Side-chain substitutions in a minibinder for a tick SCP domain protein

The target is an SCP domain-containing protein from Rhipicephalinae, or possibly one domain of it: MITIGGGGGMGGGGGGSSNEPLDFEGDFTPPMRKLQRQVLKHTNRYRRLHGVHTLKEDEKLNRYAQAWALMMAKMDRMQHRTRPLYGENLFMYWSSNMQAPITGRMPVKSWYDEIKLYNYNNPGFKSGTGHFTQLVWKDCRRLGTGVARSKKGTIYIASVYEPRGNIMGQFAEQVPRPISGGGGGDGSGGGSGGSAGRGGRGYNKRRHHRRRHRDDDYDE

The starting design is a 91-residue minibinder: MSREEVARRAARLTRELLREAVSRNEKNADAASEIRDFIRRNFGNEEADEEFLRVLAELYRSSERGREFVERFLESSPDGAEELEELIREE

This is the structural model for those sequences.
């Protein structure tokens, strides 16, 4: 405790009120697990579009994210952790139709669409682009996702990333452009566009298609 | 990096990001919170967060756009809202 008393009168009272749980001790239900898989799937789809390494789901990160999703649902307010250990993307959703489905595609698409505001000619942080840059951050490797519903029906989703992204000074290296011709060939032709040599970075997409199981909900 | 150097860099970046958002008349209520989260993650100390609040108070007083930007931030009852309101009143 310490440094609270030894810190020269800093008034460590803030510490007590900033108790942010680090772990979810409960069980994930099948719908929660489905959402986690969908978030991973669509995150990795976008990461492949940018030629960066795919992420692996991490159970410790799932529990960390779930603890925060529950806190946001309790507060009924979207808020970043004040003492984060990992990168963090948040999403909230409310509908008057309490039966409206939510899929893992929804938050990931919302996060990725911020690419429209990102300026590759001046890489760096700008409000309204940070979810996108975290999503495709080259050096991230692990992903965890949590979800909770508030008493008023608002859904809060947190995804966390390790190693974290959005590090000052690293955006140019860590946030590459999408691979051009996202379905088109490259490395051939035309000169490279020509005839038989039409292979490209995008063609590695074949391999990732075969690793993903589709389920009946068509979570595009 | 020394505490003073961290604080100085945090202050410069905070001013740059917040003033840029205000200058383009950013109306997204989350904009200030996203900037705050970015500053917290990159500087990791209470001094940087206190500087964030001070810059918001300055922007509140400096123009109608600044006032409206800060009011949108306050609508979510953010952590530090009472401190920010006090900083605004100190003038």
């Amino acid at each position: 405790m310490i440094t609270i008393g030894g810190g020269g009168g800093m008034g460590g009272g803030g510490g007590g009120s900033s108790n942010e749980p680090l772990d979810f001790e409960g069980d994930f239900t099948p719908p929660m697990r489905k959402l986690q898989r969908q978030v991973l799937k669509h995150t990795n789809r976008y990461r492949r579009l940018h030629g960066v390494h795919t992420l692996k789901e991490d159970e410790k990160l799932n529990r960390y994210a779930q603890a925060w999703a529950l806190m946001m649902a309790k507060m009924d307010r979207m808020q970043h952790r004040t003492r984060p250990l990992y990168g963090e993307n948040l999403f909230m959703y409310w509908s008057s139709n309490m039966q409206a489905p939510i899929t893992g595609r929804m938050p990931v698409k919302s996060w990725y669409d911020e690419i429209k505001l990102y300026n590759y000619n001046n890489p760096g942080f700008k409000s309204g682009t940070g979810h996108f840059t975290q999503l495709v951050w080259k050096d991230c490797r692990r992903l965890g996702t949590g979800v909770a519903r508030s008493k008023k029906g608002t859904i809060y989703i947190a995804s966390v990333y390790e190693p974290r992204g959005n590090i000052m000074g690293q955006f140019a290296e860590q946030v590459p452009r999408p691979i051009s011709g996202g379905g088109g060939g490259d490395g051939s032709g035309g000169g490279s566009g020509g005839s038989a040599g039409r292979g490209g970075r995008g063609y590695n997409k074949r391999r990732h298609h075969r690793r993903r199981h589709r389920d009946d909900d068509y979570d595009e | 990096m020394s505490r003073e150097e961290v604080a100085r860099r945090a202050a410069r970046l905070t001013r740059e990001l917040l003033r840029e958002a205000v200058s383009r008349n950013e109306k997204n209520a989350d904009a200030a919170s996203e900037i705050r989260d970015f500053i917290r993650r990159n500087f990791g100390n209470e001094e940087a967060d206190e500087e964030f609040l001070r810059v918001l108070a300055e922007l509140y007083r400096s123009s109608e756009r600044g006032r409206e930007f800060v009011e949108r931030f306050l609508e979510s009852s953010p952590d530090g809202a009472e401190e920010l309101e006090e900083l605004i009143r100190e003038e």

Every structure and binding outcome here comes from computation rather than experiment.

Does R24P/I35F/D37G improve the binder's predicted binding? No, the mutant is far worse, with no reliable pose. In the starting design, Arg24 on helix 1 hydrogen-bonds to target Ser127, while on helix 2 Ile35 rests against the same serine and Asp37 against target His80. Proline and glycine both tend to destabilize helices, and phenylalanine may crowd the serine, so any of the three could be responsible.

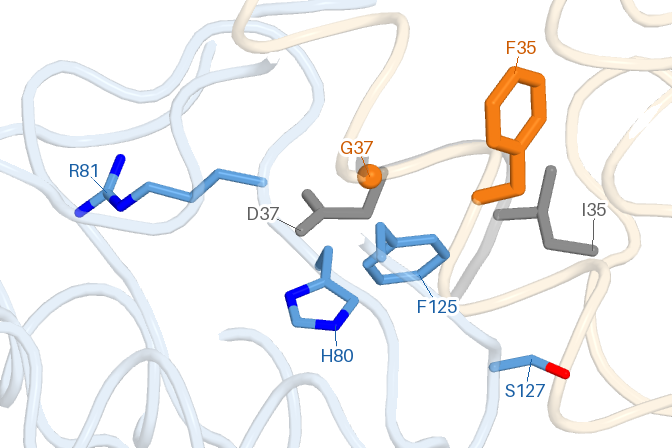
I35F and D37G laid onto the earlier pose near target His80, Arg81, Phe125 and Ser127, with old side chains gray, new ones orange and target residues blue. Each close-up shows one of several predicted models, with close polar atoms joined by dashes; the text counts only contacts that most of the models share.

Would R40L/R41Q, on helix 2, be a gain or a loss for modelled binding? A loss. Binder Arg40 lies against target Thr82, whereas leucine finds no lasting partner. Binder Arg41 touches target Pro84, forms a salt bridge with Glu88 and hydrogen-bonds to Tyr86 and Arg164. Glutamine keeps only the backbone bond to Arg164, and the pose moves. Both shorter side chains give up contacts, so the cost may be shared.

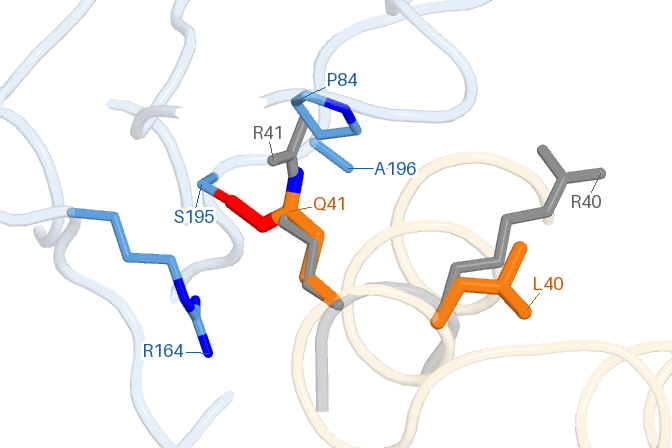
R40L and R41Q near target Pro84 and Arg164, with the old binder laid onto the new pose.

What would you expect A21G/D37S to do to binding strength? It is predicted to weaken it greatly, leaving no trustworthy pose. Binder Ala21 only grazes target Ser127, but glycine there may loosen helix 1. Serine at 37 removes a negative charge from beside target Glu88, yet offers less surface to His80 and is a poor helix former.

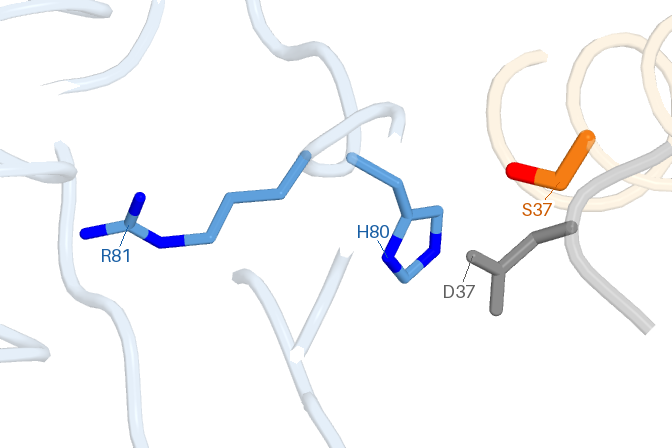
D37S beside target His80 and Arg81.

Does L13Q/E34N/R40Y make a better binder in the model? No, a far worse one, again without a dependable pose. Binder Leu13 normally contacts target Met168, Glu34 hydrogen-bonds to the backbone of target Gly128, and Arg40 meets target Thr82. Polar glutamine may suit methionine poorly, and asparagine may be too short for the bond, but the effects cannot be separated.

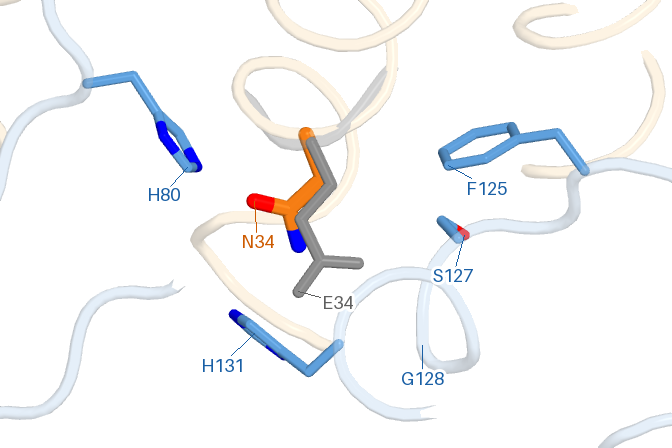
E34N laid onto the earlier pose near target His80, Phe125, Ser127, Gly128 and His131.

Is L17Y/A21L/I35L a predicted gain or loss? A large loss. Binder Tyr17 retains leucine's contact with target Phe125 and adds a hydrogen bond to the Ser127 backbone. Leu35 trades Ser127 for Phe125, and Leu21 has no steady partner. The binder shifts, and although its Glu34 gains contacts, its Arg24 and Arg41 lose hydrogen bonds to target Ser127 and Tyr86. Added bulk probably disturbs the fit against this target loop.

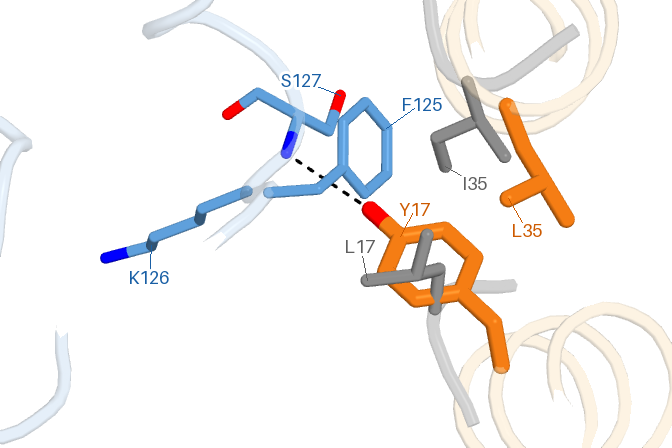
L17Y and I35L beside target Phe125, Lys126 and Ser127.

What would you expect D30H to do to binding, if anything? It is predicted to strengthen it. Asp30, on binder helix 2, hardly reaches target Met78, whereas histidine settles against it. A largely neutral ring is plausibly a better neighbor for methionine than a carboxylate. Binder Glu20 also gains contact with target Lys126. This mutant becomes the working design.

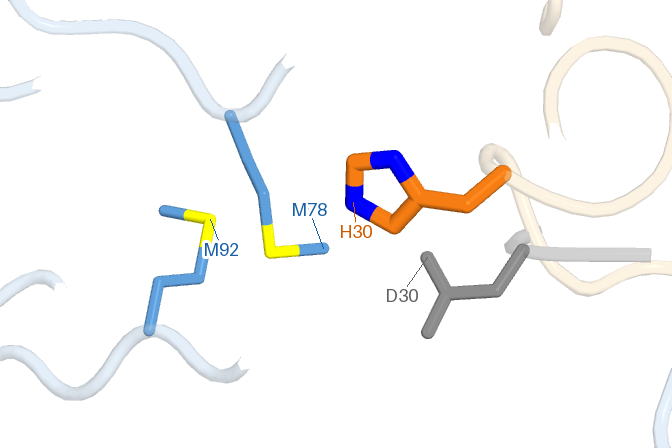
D30H near target Met78 and Met92.

Does L17I/F43L/A81T improve computed binding over the working design? No, it is about the same, and the substitutions are not kept. Binder Ile17 preserves the hydrophobic contact with target Phe125, Leu43 loses phenylalanine's contact with target Met168, and position 81 on helix 5 has no stable target contact either way. Binder Arg24 drops a hydrogen bond to target Ser127, while Glu34 gains packing against target His80 and His131, so the changes may cancel.

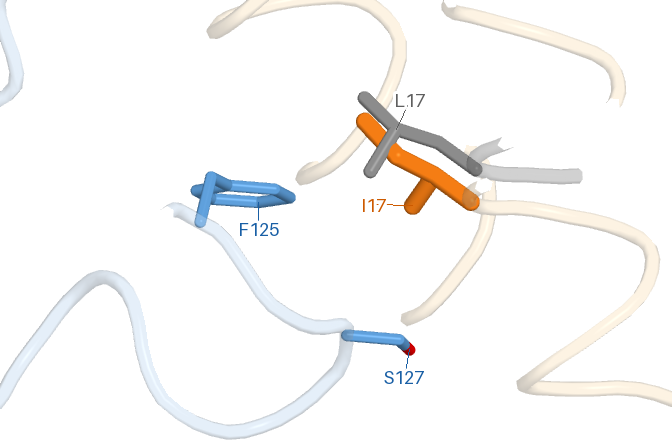
L17I beside target Phe125 and Ser127.

Would F38M/R41V be a gain or a loss for predicted affinity? A large loss. Binder Phe38 nestles among target Phe125, Asn166, Met168 and Phe171, and methionine reaches all four, though without a flat ring. Val41 retains only the backbone bond to target Arg164. The pose changes, separating binder Arg24 from target Lys126 and binder Phe43 from target Met168. Valine's inability to make side-chain hydrogen bonds is a plausible cause, but methionine may contribute.

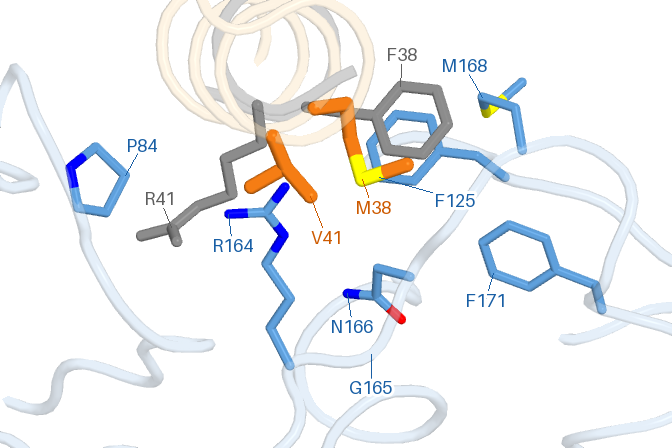
F38M and R41V among target Pro84, Phe125, Arg164, Asn166, Met168 and Phe171.

How would you expect E34L/R41W to affect binding? The prediction is much weaker binding. Binder Glu34, which in the working design hydrogen-bonds to target His131, becomes a leucine leaning on target His80 and Ser127. Trp41 lies against target Pro84, Leu85 and Arg164 but makes none of arginine's polar contacts, and the binder moves. Nonpolar packing seems a poor exchange for hydrogen bonds at one or both sites.

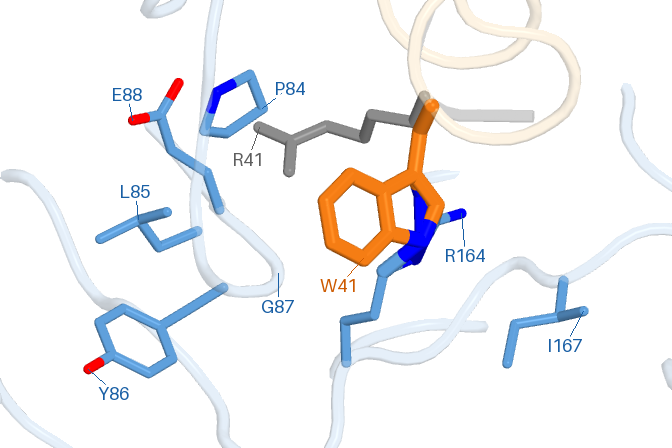
R41W near target Pro84, Leu85, Tyr86, Glu88 and Arg164.

Does F38L/S77D give a better predicted binder? No, a worse one. Binder Leu38 still meets target Phe125, Asn166 and Met168 but no longer reaches Phe171. Asp77, in a binder loop, only brushes target Arg77 and Gln79, forming no salt bridge. The pose shifts, and binder Glu20 and Phe43 lose their contacts with target Lys126 and Met168.

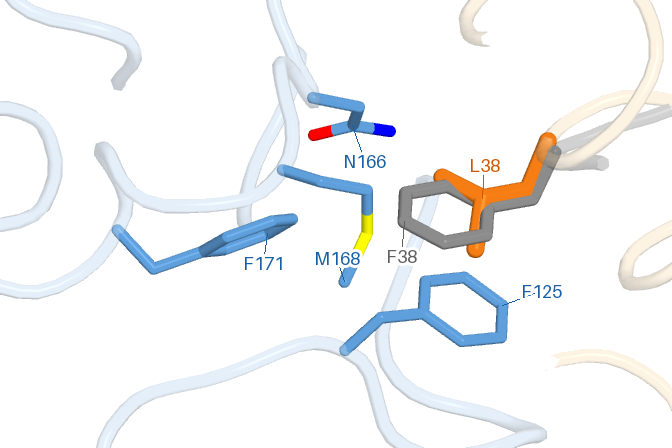
F38L among target Phe125, Asn166, Met168 and Phe171.

Would R41H/E83L be a gain or a loss in the model? Neither, so the working design stands. Although the pose moves, binder His41 keeps the contact with target Pro84 and the hydrogen bonds to Tyr86 and Arg164, giving up the salt bridge with Glu88. Position 83, on binder helix 5, makes no regular target contact before or after. This suggests that hydrogen bonding matters more at 41 than positive charge.

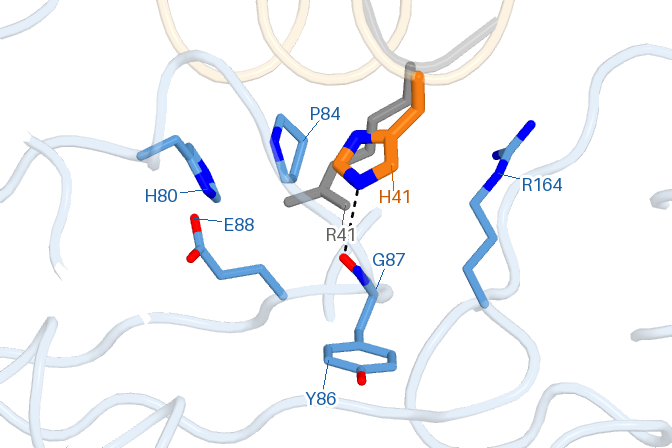
R41H near target Pro84, Tyr86, Glu88 and Arg164.

What would you expect F38L alone to do to binding? It is predicted to weaken it. Binder Leu38 again misses target Phe171, the pose moves, and binder Glu20 and Phe43 lose their partners. New packing of binder Arg41 on target Gly87 and Glu88 does not compensate. F38L is therefore harmful without S77D, probably because the smaller side chain underfills this partly aromatic site.

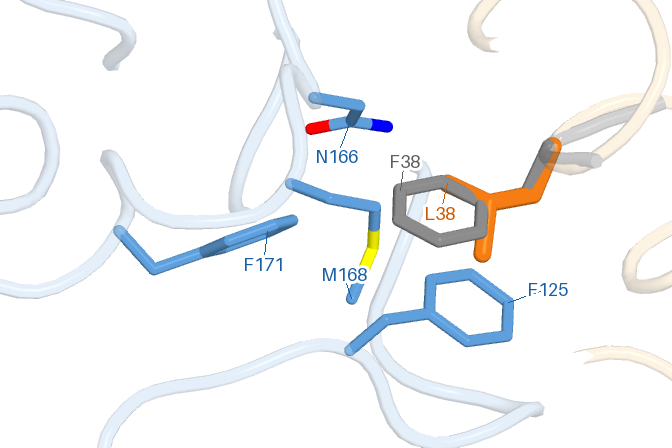
F38L on its own, with target Phe125, Asn166, Met168 and Phe171.

Does T14A/D37F improve predicted binding? Yes, it does, and both substitutions enter the working design. Binder Phe37 spreads across target His80, Pro84 and Glu88, where aspartate packed only on His80 and put like charges close together. Binder Glu34 gains contact with His80, while Arg41 loses its salt bridge and approaches target Arg164. Since serine and glycine also remove the charge at 37 and appear in much poorer mutants, the ring's surface is the likelier benefit. Position 14 has no steady target contact, but alanine could help by stabilizing helix 1.

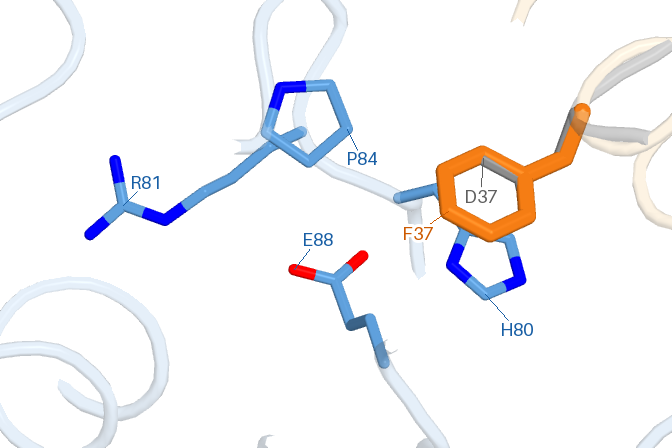
D37F beside target His80, Arg81, Pro84 and Glu88.

Would L13V/R41N/S76T be a gain or a loss for computed binding? A gain, and all three are carried forward. Binder Arg41 now sits near the like-charged target Arg164. Asparagine removes that repulsion, exchanging backbone bonds with target Pro84 and Tyr86 for hydrogen bonds to Arg164 and the backbone of Gly165 and Asn166. Binder Val13 packs on target Met168, which leucine was by now only skimming, and Thr76 on helix 4, like serine, scarcely meets target Arg77. Elsewhere, binder Glu46 gains a salt bridge with target Arg83, and Glu34 turns from target His80 to Gly128. No single substitution can take the credit.

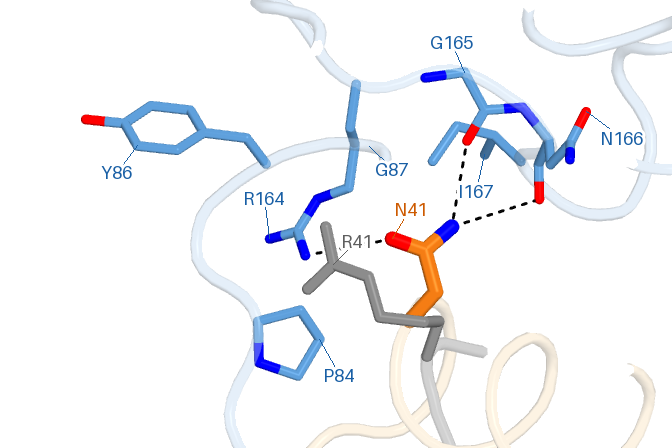
R41N near target Pro84, Tyr86, Arg164, Gly165 and Asn166.

What would you expect S33G to do to binding, if anything? It is predicted to do essentially nothing, and it is not kept. Position 33 on binder helix 2 is only in marginal contact with target His80 as either residue, so there is little to lose.

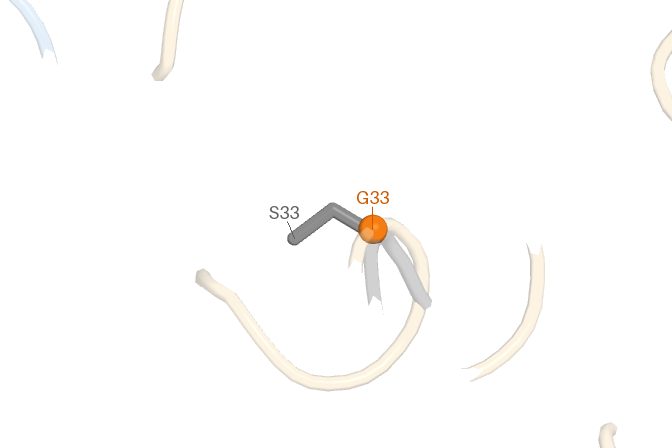
S33G, with no target residue close enough to be drawn.

The best design combines L13V/T14A/D30H/D37F/R41N/S76T, and it has a confidently modelled interface and far better predicted binding than the start: MSREEVARRAARVARELLREAVSRNEKNAHAASEIRFFIRNNFGNEEADEEFLRVLAELYRSSERGREFVERFLETSPDGAEELEELIREE

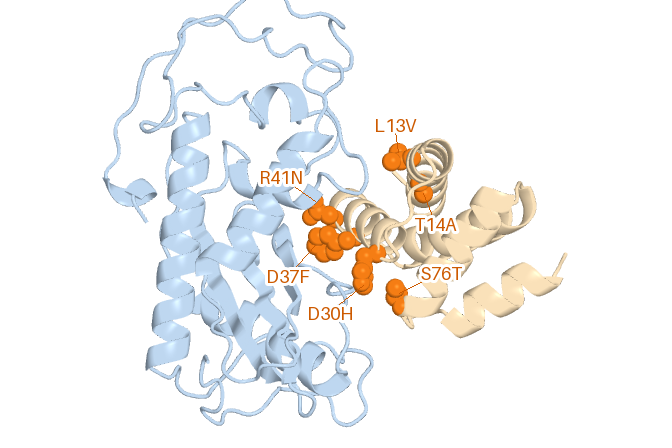
The final complex, with the target pale blue, the binder pale orange and side chains that differ from the start as orange spheres.

The predictions favor an interface carried by binder helix 2, with rings at three positions: histidine at 30 against target Met78, phenylalanine at 37 across His80 and Pro84, and phenylalanine at 38 reaching Phe125, Met168 and Phe171. The evidence is most direct at 30 and 38, where substitutions are tested alone. Binder positions 34, 41 and 42 supply hydrogen bonds to the target backbone. The best design has asparagine at 41, although arginine and histidine also serve in earlier designs, and glutamine appears in a weaker mutant. On helix 1, hydrophobic residues at 13 and 17 cover target Met168 and Phe125, while Arg24 bonds to Ser127.

The predictions argue against shrinking binder Phe38 to leucine. Less certainly, because these substitutions come in groups, they also disfavor valine or tryptophan at 41, glycine or serine at 37, glycine or proline in helix 1, and extra bulk facing target Phe125 and Ser127.